Engineer: The target is cytochrome c from Candidatus Methylospira mobilis. Our antibody Fv addresses a helical stretch, the following loop and the C-terminal tail.

Target: MGLFNMDMGMGMHMEGDIARGEHVAISTCAACHGRYGISSSDTIPNLAGQQAMYLYGALTAYRDKVRHVQVMTDVASKLSERDIADVTAYYAHLPDRKW

Starting Fv: VH: EVQLQESGPSLVKPSQTLSLTCSVTGDSVTSNEWSWIRKFPGNKLEYMGYIGRYGYSYYHPSLKSRISITRDTSKNQYYLQLNSVTTEDTATYYCARDNYDYWGQGTSVTVSS VL: DIVLTQSPATLSVTPGDSVSLSCRASQSVSDFLHWYQQKSHESPRLLIKYVSTLESGIPSRFSGSGSGTDFTLSINSVETEDFGMYFCQQDLYPNTTFGGGTKLEIK

Predicted structure:
């Protein structure tokens, strides 16, 4: 029994397409979270370099209304399962500071 | 050495479509993000948009209804198409690599009847 | 859009003078603020990225400082090749914006 689901047949696989994730990030997320996943606001978290599994879990919690921040629940409710996998893979690959 | 070169018409009539080409050498259009920027008379710079490594394009909201940025990876070129131009679109147009470390020489475009 | 306001619009100096050019953002851009030089009939040239990091090949008389909303480009002992336009730019958000520019001209 490993950590969490490692089986390709289960719904917890975190296969994301970084290319499509870039599109989702720029069109849906970056106006608040920054072009590079780094925010200037104390109330808007940085996303760059966070673990993909953590980001996926957080975003699905907003979508499923387990977590309640209105703007994020509105955003997450419009994302497909594929969008969530893609955008979280994208942000997880970004450096935590742009150089 | 990375080099960018703009090409296209220098004169376009109002209501027509402006089409420009950026030819890239020394780098691949799929390895970076590539922008279009224009400079109006009076030295104002305007960012128009970019095309990314995977072919997704971002457009400045003020231009979104009439701009298209596309690429041809086999020719290592990317393109600007600006529809329904007016005299206010008269400017020098630059292509540039993201992070703006390499710019083309610029191409002057006049919109007039 | 984030508005970048540059001042002064024109700065007239004698070679050898030291000068500072201001860029003020309408909201915080963190350290995603860059400086460019553009001489007549030339393309813009990146001078400084991320507020204070000098681009390769740029003379050490150029320096940048600031944070958040207030930024400064400094030129220590202006040389004749330094005259031209200077622009700031932010790219924190996808809608990248440029300042209106400062013209550095000979007195």
């Amino acid at each position: 029994m490993g950590l969490f689901n490692m089986d390709m047949g289960m719904g917890m696989h975190m296969e994301g397409d970084i290319a499509r994730g870039e599109h989702v990030a720029i069109s849906t997320c970056a106006a608040c979270h920054g072009r590079y996943g780094i925010s200037s606001s104390d109330t808007i978290p940085n996303l760059a370099g966070q673990q993909a599994m953590y980001l996926y879990g957080a975003l699905t919690a907003y979508r499923d209304k387990v977590r309640h921040v209105q703007v994020m629940t509105d955003v997450a409710s419009k994302l497909s399962e594929r969008d969530i996998a893609d955008v979280t893979a994208y942000y997880a690959h970004l450096p935590d500071r742009k150089w | 050495e990375v080099q960018l070169q703009e090409s296209g018409p220098s004169l376009v009539k109002p209501s027509q479509t402006l089409s420009l080409t950026c030819s890239v050498t020394g780098d691949s259009v799929t390895s970076n993000e590539w922008s279009w920027i224009r400079k109006f008379p009076g030295n104002k710079l305007e960012y128009m948009g970019y095309i990314g490594r995977y072919g997704y394009s971002y457009y400045h909201p003020s231009l979104k209804s009439r701009i298209s940025i596309t690429r041809d990876t086999s020719k290592n070129q990317y393109y600007l198409q600006l529809n329904s131009v007016t005299t206010e679109d008269t400017a020098t147009y630059y292509c540039a690599r993201d992070n703006y470390d390499y710019w083309g020489q610029g191409t002057s475009v006049t919109v007039s009847s | 859009d984030i508005v970048l306001t540059q001042s002064p619009a024109t700065l007239s100096v004698t070679p050898g003078d030291s000068v500072s050019l201001s860029c003020r953002a309408s909201q915080s851009v963190s350290d995603f603020l860059h400086w460019y030089q553009q001489k007549s009939h030339e393309s813009p040239r990146l001078l400084i990225k991320y507020v204070s990091t000098l681009e390769s090949g740029i003379p050490s008389r150029f320096s940048g400082s600031g944070s958040g909303t207030d930024f400064t480009l400094s030129i220590n002992s202006v040389e004749t090749e330094d005259f031209g336009m200077y622009f700031c730019q932010q790219d924190l958000y996808p809608n990248t914006t440029f300042g209106g520019g400062t013209k550095l001209e000979i007195k």

Analyst: All structures and effects here come from computer prediction, not measurement. Numbering is sequential along each chain. Binder residues are marked heavy or light, and the rest are the target's.

Engineer: Does light Ser30Arg raise predicted binding?

Analyst: No, it lowers it sharply. The serine rests against Ser40, while the mutant has no reliable placement. Arginine may be too long here, or repelled by nearby Arg97.

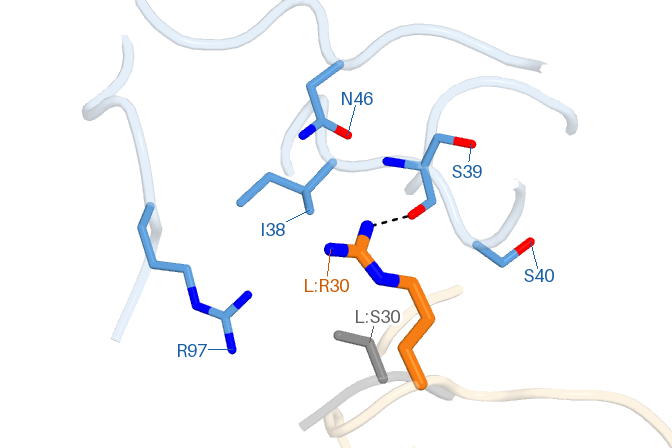
Light Ser30Arg near Ser40 and Arg97, with the old side chain gray, the new one orange and target residues blue. Each close-up shows one of several predicted models, with close polar atoms joined by dashes; a bond that most other predictions lack is treated as absent in the text.

Engineer: Is heavy Tyr58Phe + light Pro94Val favourable in the prediction?

Analyst: Strongly unfavourable. Heavy Tyr58 lies against Ile26, and light Pro94 against Ala30 and Arg35. Losing the hydroxyl or the proline's rigidity could explain the uncertain docking that results.

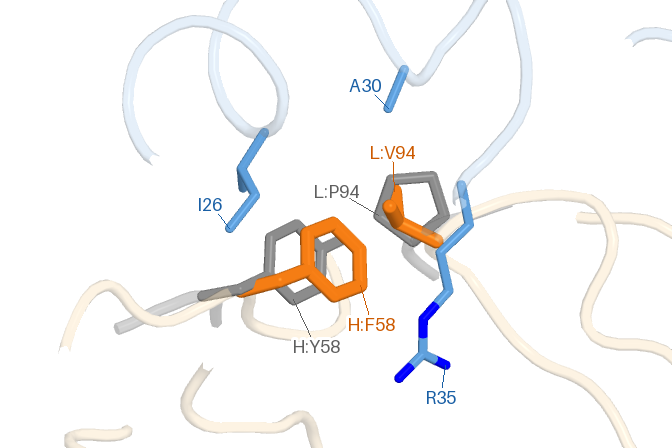
Heavy Tyr58Phe + light Pro94Val beside Ile26, Ala30 and Arg35.

Engineer: Does heavy Ser57Thr + heavy Asn99Ser + light Asp31Ser + light Tyr93Phe weaken the modelled hold?

Analyst: Yes, greatly, leaving no dependable complex. The original residues supply hydrogen bonds from heavy Asn99 to Lys98 and light Tyr93 to Ser40, and a salt bridge from light Asp31 to Arg97. The blame can't be divided.

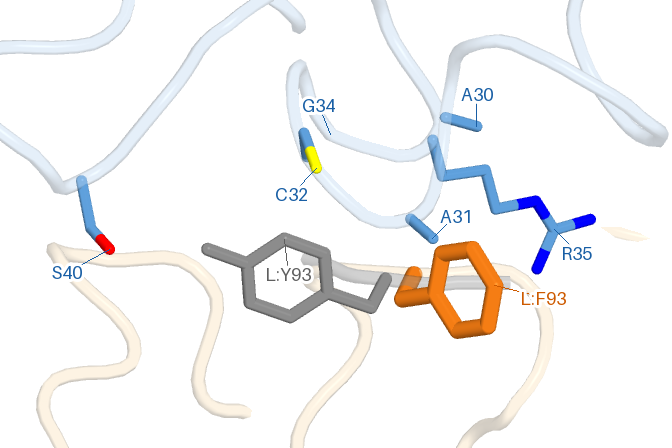
Light Tyr93Phe, laid onto the earlier pose, near Ala31, Gly34 and Ser40.

Engineer: Is light Thr96Ser predicted to bind worse than the incumbent, our best so far?

Analyst: No, better, and it becomes the incumbent. Threonine only grazes Arg35, serine makes no lasting contact, and light Asp31 loses its bridge to Arg97. The contacts don't explain the gain.

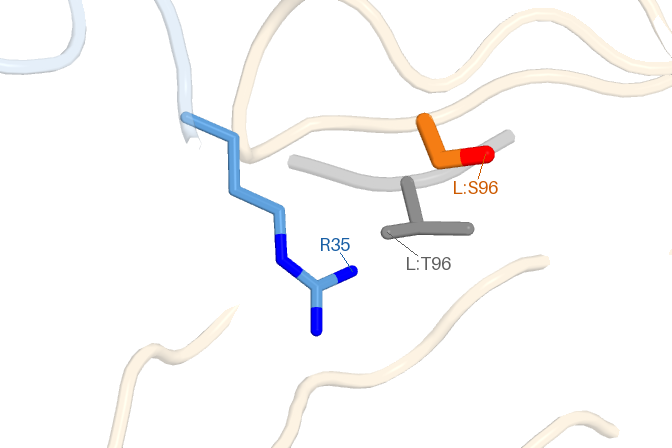
Light Thr96Ser near Arg35.

Engineer: Up, down or flat: predicted binding after heavy Gly52His + heavy Gly55Arg + light Tyr50Val + light Asp91Met?

Analyst: Far down, with placement uncertain. Both glycines sit by Glu22, where side chains may crowd the loop. Methionine also cannot replace light Asp91's hydrogen bond to Tyr36, and valine offers Lys98 and Trp99 less surface.

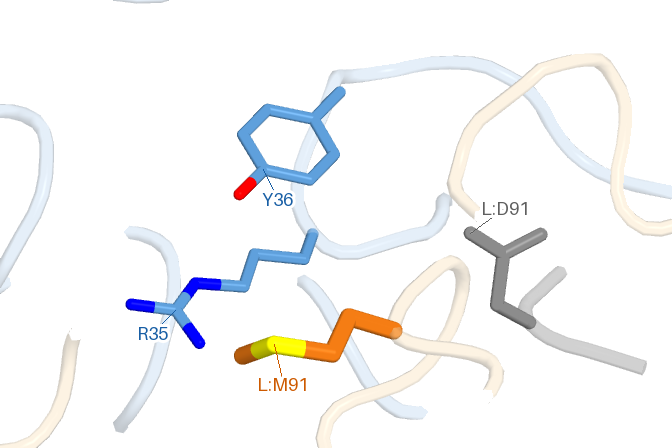
Light Asp91Met beside Arg35 and Tyr36.

Engineer: Does heavy Tyr50Arg + heavy Arg53Thr + light Tyr50Glu + light Asp91Tyr improve computed binding?

Analyst: No, it falls steeply, and no convincing complex forms. Heavy Tyr50 contacts Ile26 and Arg35, so arginine there may meet a like charge. Light Tyr50's ring and light Asp91's carboxylate also go, so the cause is unclear.

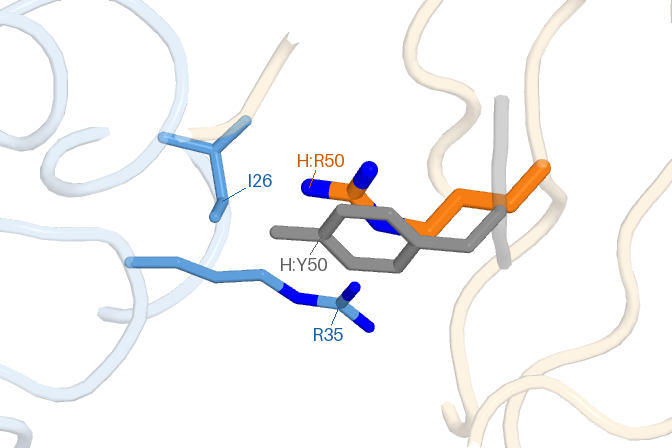
Heavy Tyr50Arg beside Ile26 and Arg35.

Engineer: Is light Ser28Asp + light Tyr50Phe + light Asp91Gly + light Pro94Phe predicted to help or hurt?

Analyst: It hurts badly, leaving the docking unresolved. Glycine removes the side chain that bonds to Tyr36, and phenylalanine may not fit the proline's place against Ala30 and Arg35. Neither is isolated.

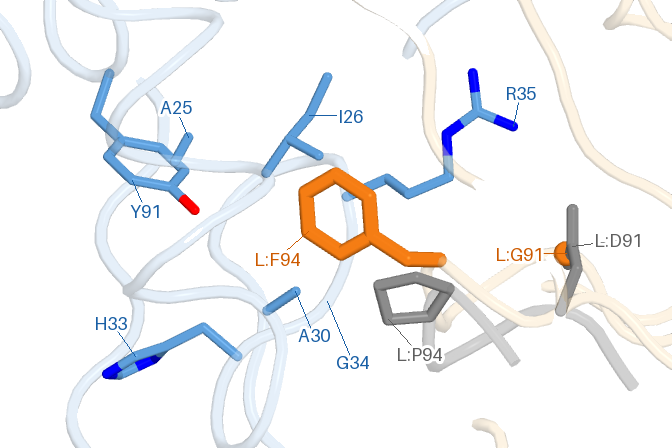
Light Pro94Phe + light Asp91Gly near Ala30, Gly34 and Arg35.

Engineer: Does heavy Ser57Arg loosen the predicted grip?

Analyst: Yes. Serine brushes Ile26, while arginine finds no steady partner. Heavy Tyr58 loses Ile26, and gains elsewhere, including light Pro94 reaching that residue, apparently don't compensate.

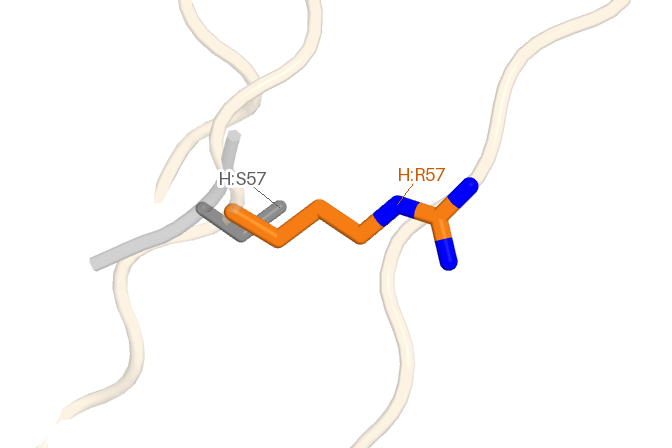
Heavy Ser57Arg, with no target residue close enough to draw.

Engineer: Is heavy Arg53Met + light Phe32Leu a worse binder in the model?

Analyst: Yes, it is worse. Heavy Met53 keeps the backbone hydrogen bond to Glu22. Light Phe32 spans Tyr36, Ile38 and Lys98, whereas leucine reaches only Tyr36. That suggests the broad ring matters, though losing a positive charge near Glu22 could contribute.

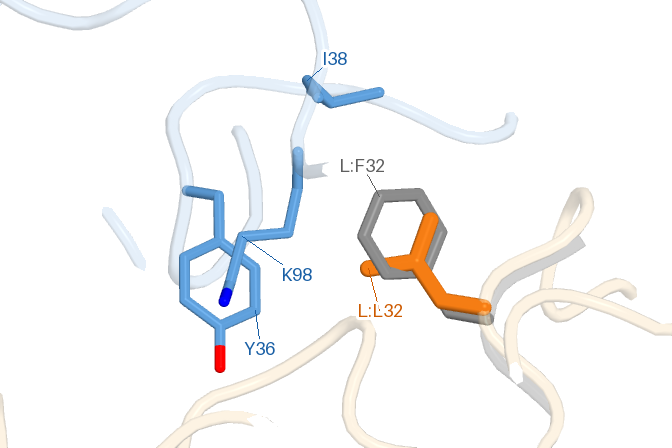
Light Phe32Leu beside Tyr36, Ile38 and Lys98.

Engineer: Up, down or flat: modelled binding after light Tyr93Phe alone?

Analyst: About flat, so the incumbent stays. Either ring lies against Ala31, Cys32 and Gly34. The hydroxyl looks dispensable, so its loss alone probably doesn't explain the earlier variant containing this mutation.

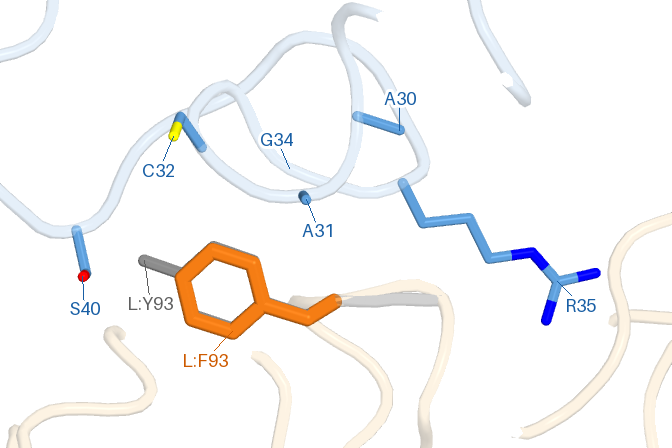
Light Tyr93Phe beside Ala31, Cys32 and Gly34.

Engineer: Does heavy Tyr54Phe + heavy Tyr56Trp raise expected binding?

Analyst: No, it is about level, and isn't kept. Heavy Phe54 retains Ile18, Ala19 and Glu22 but loses Tyr90 and a hydrogen bond to His93. Heavy Trp56 trades contact with Ile26 for a hydrogen bond to Ala19's backbone. These changes may cancel.

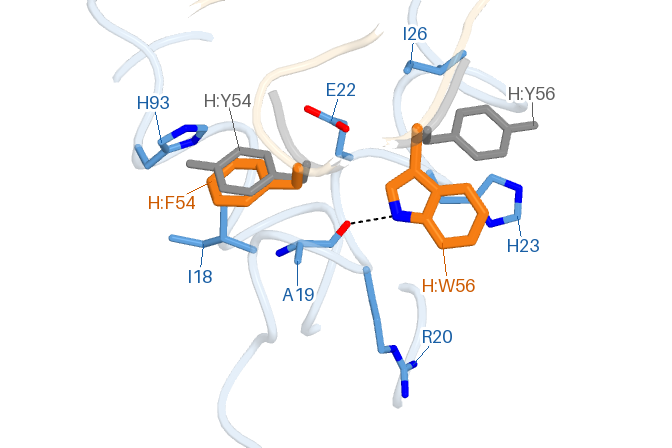
Heavy Tyr54Phe + heavy Tyr56Trp near Ala19, Glu22, His23 and His93.

Engineer: Is light Ser28Arg + light Ser30Ile favourable or unfavourable, as predicted?

Analyst: Favourable, and both carry forward. Light Ser28 scarcely reaches Ser40, but arginine hydrogen-bonds to it, and light Ile30 keeps the packing there. Light Leu92 adds contact with Ile38, and light Tyr93 bonds to Ser40. Together they seem to seat the light chain more snugly on this loop.

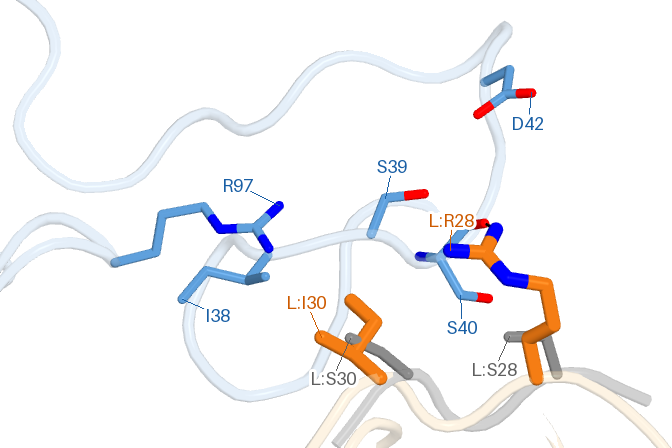
Light Ser28Arg + light Ser30Ile near Ile38, Ser40 and Asp42.

Engineer: Does heavy Gly52His + heavy Gly55Lys + light Arg28Gln + light Pro94Asp reduce the computed hold?

Analyst: Yes, drastically, and the Fv has no trustworthy position. The glycines by Glu22 again gain bulk, the arginine at Ser40 goes, and a charge replaces proline against Ala30. Any could be responsible.

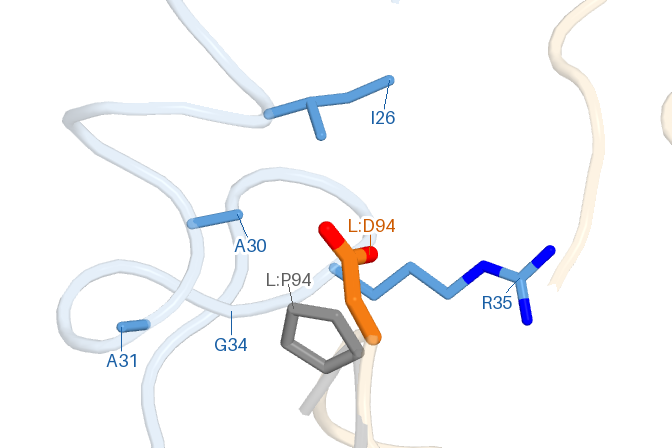
Light Pro94Asp, laid onto the earlier pose, near Ala30 and Arg35.

Engineer: Is heavy Arg53Leu + heavy Gly55Asp + light Arg28Ser + light Asp91Ser predicted to trail the incumbent?

Analyst: Yes, it binds worse. Heavy Leu53 keeps its backbone bond to Glu22, but heavy Asp55 loses its own, perhaps through charge repulsion. Light Ser28 bonds less extensively to Ser40, and light Ser91 loses the bond to Tyr36. New contacts elsewhere evidently fall short.

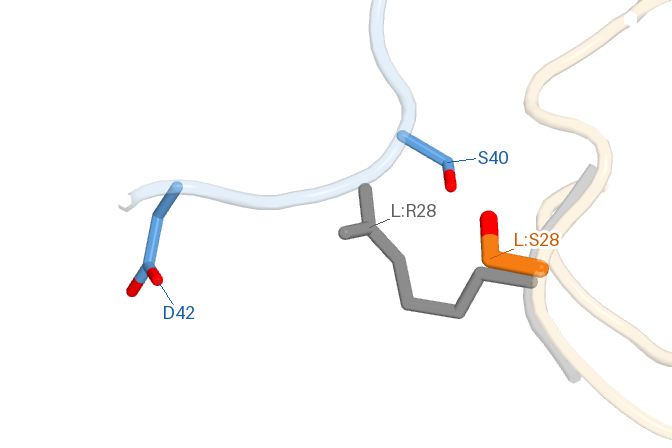
Light Arg28Ser near Ser40 and Asp42.

Engineer: Up, down or flat: predicted binding after heavy Tyr54Phe + heavy Tyr56His + light Asp31Gln + light Tyr50Phe?

Analyst: Up, giving a new incumbent. Heavy Phe54 keeps its contacts, and heavy His56 adds a hydrogen bond to Ala19's backbone. The two light positions had no steady contact in the previous incumbent, but now light Gln31 meets Trp99, and light Phe50 meets Lys98 and Trp99. Light Ile30 also reaches Trp99, and heavy Asp98 forms a salt bridge with Lys98. Engaging the tail plausibly helps, though no single mutation can take the credit.

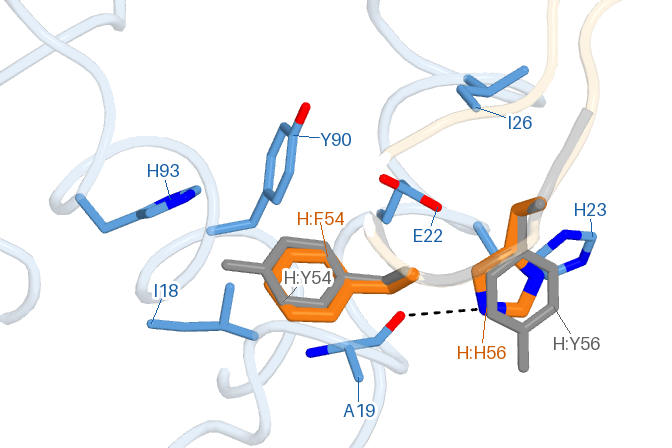
Heavy Tyr54Phe + heavy Tyr56His near Ile18, Ala19, Glu22 and His23.

Engineer: Does heavy Ser57Ala + light Tyr93Gly strengthen modelled binding?

Analyst: No, it weakens it. Alanine skims Ile26 just as serine does. Glycine gives up Ala31, Cys32, Gly34 and the bond to Ser40. Since phenylalanine was tolerated there, the missing ring is the likely cause.

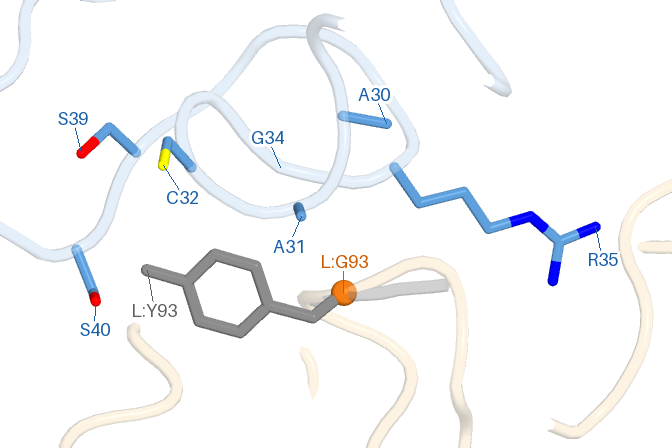
Light Tyr93Gly near Ala31, Cys32, Gly34 and Ser40.

Engineer: How does the prediction rate heavy Gly52Asp + heavy Phe54Trp + heavy Ser57Glu + light Tyr93Ser?

Analyst: Very unfavourably, with no credible docking. Aspartate brings negative charge toward Glu22, tryptophan may crowd Ile18 and Ala19, and the ring against Ala31 is lost again.

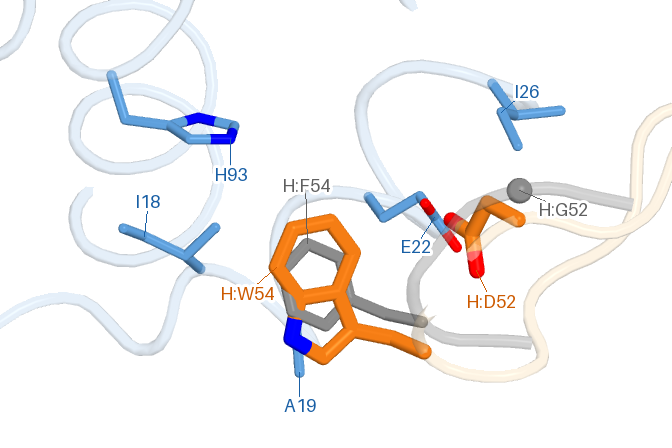
Heavy Phe54Trp + heavy Gly52Asp, laid onto the earlier pose, near Ile18, Ala19 and Glu22.

Engineer: Does heavy Gly52Tyr + heavy Phe54Leu + heavy His56Leu + heavy Asn99Glu weaken the expected hold?

Analyst: Yes, severely, and the arrangement becomes uncertain. Leucines replace both rings along the helix, removing the side chain that bonds to Ala19, while tyrosine may crowd Glu22. Their separate effects are unknown.

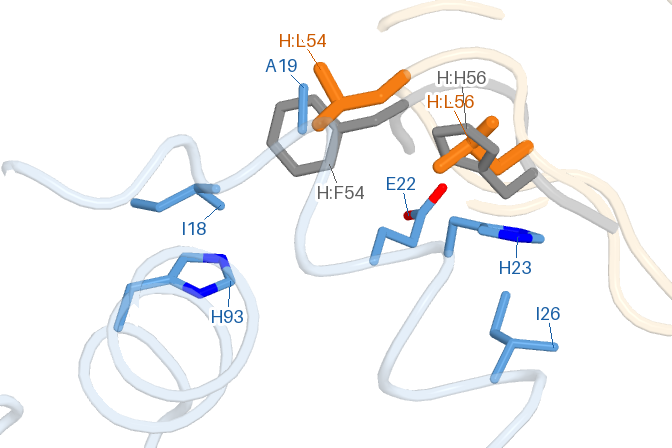
Heavy Phe54Leu + heavy His56Leu, laid onto the earlier pose, near Ala19, Glu22 and His23.

Engineer: Which design is best overall?

Analyst: The one with heavy Tyr54Phe + heavy Tyr56His + light Ser28Arg + light Ser30Ile + light Asp31Gln + light Tyr50Phe + light Thr96Ser. It is predicted to bind far better than the start, with a confidently modelled interface.

Final Fv: VH: EVQLQESGPSLVKPSQTLSLTCSVTGDSVTSNEWSWIRKFPGNKLEYMGYIGRFGHSYYHPSLKSRISITRDTSKNQYYLQLNSVTTEDTATYYCARDNYDYWGQGTSVTVSS VL: DIVLTQSPATLSVTPGDSVSLSCRASQRVIQFLHWYQQKSHESPRLLIKFVSTLESGIPSRFSGSGSGTDFTLSINSVETEDFGMYFCQQDLYPNSTFGGGTKLEIK

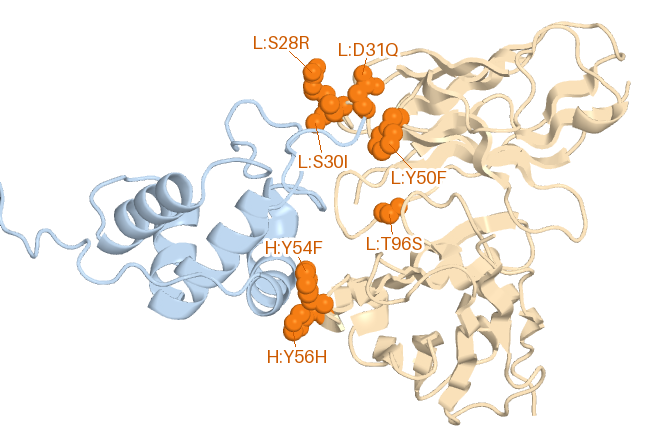
The final complex, with the target pale blue, the binder pale orange and side chains that differ from the start as orange spheres.

Engineer: What does this target want from a binder?

Analyst: Along the helix, the predictions favour rings at heavy 54, 56 and 58, covering Ile18, Ala19, His23 and Ile26, with the loop's backbone bonding to Glu22. In the middle, they favour heavy Glu33 and heavy Asp98 pairing with Arg35, light Asp91 bonding to Tyr36, and an aromatic at light 93 beside light Pro94. At Ser40 they favour light Arg28 with light Ile30, and at the tail, light Phe32, light Phe50 and light Gln31 against Trp99.

They disfavour arginine at light 30 or heavy 57, and probably shrinking the rings at light 32 or 93. Every variant replacing heavy Gly52, heavy Gly55, light Asp91 or light Pro94 is predicted to bind worse, so those are best kept, although each was only changed alongside other mutations.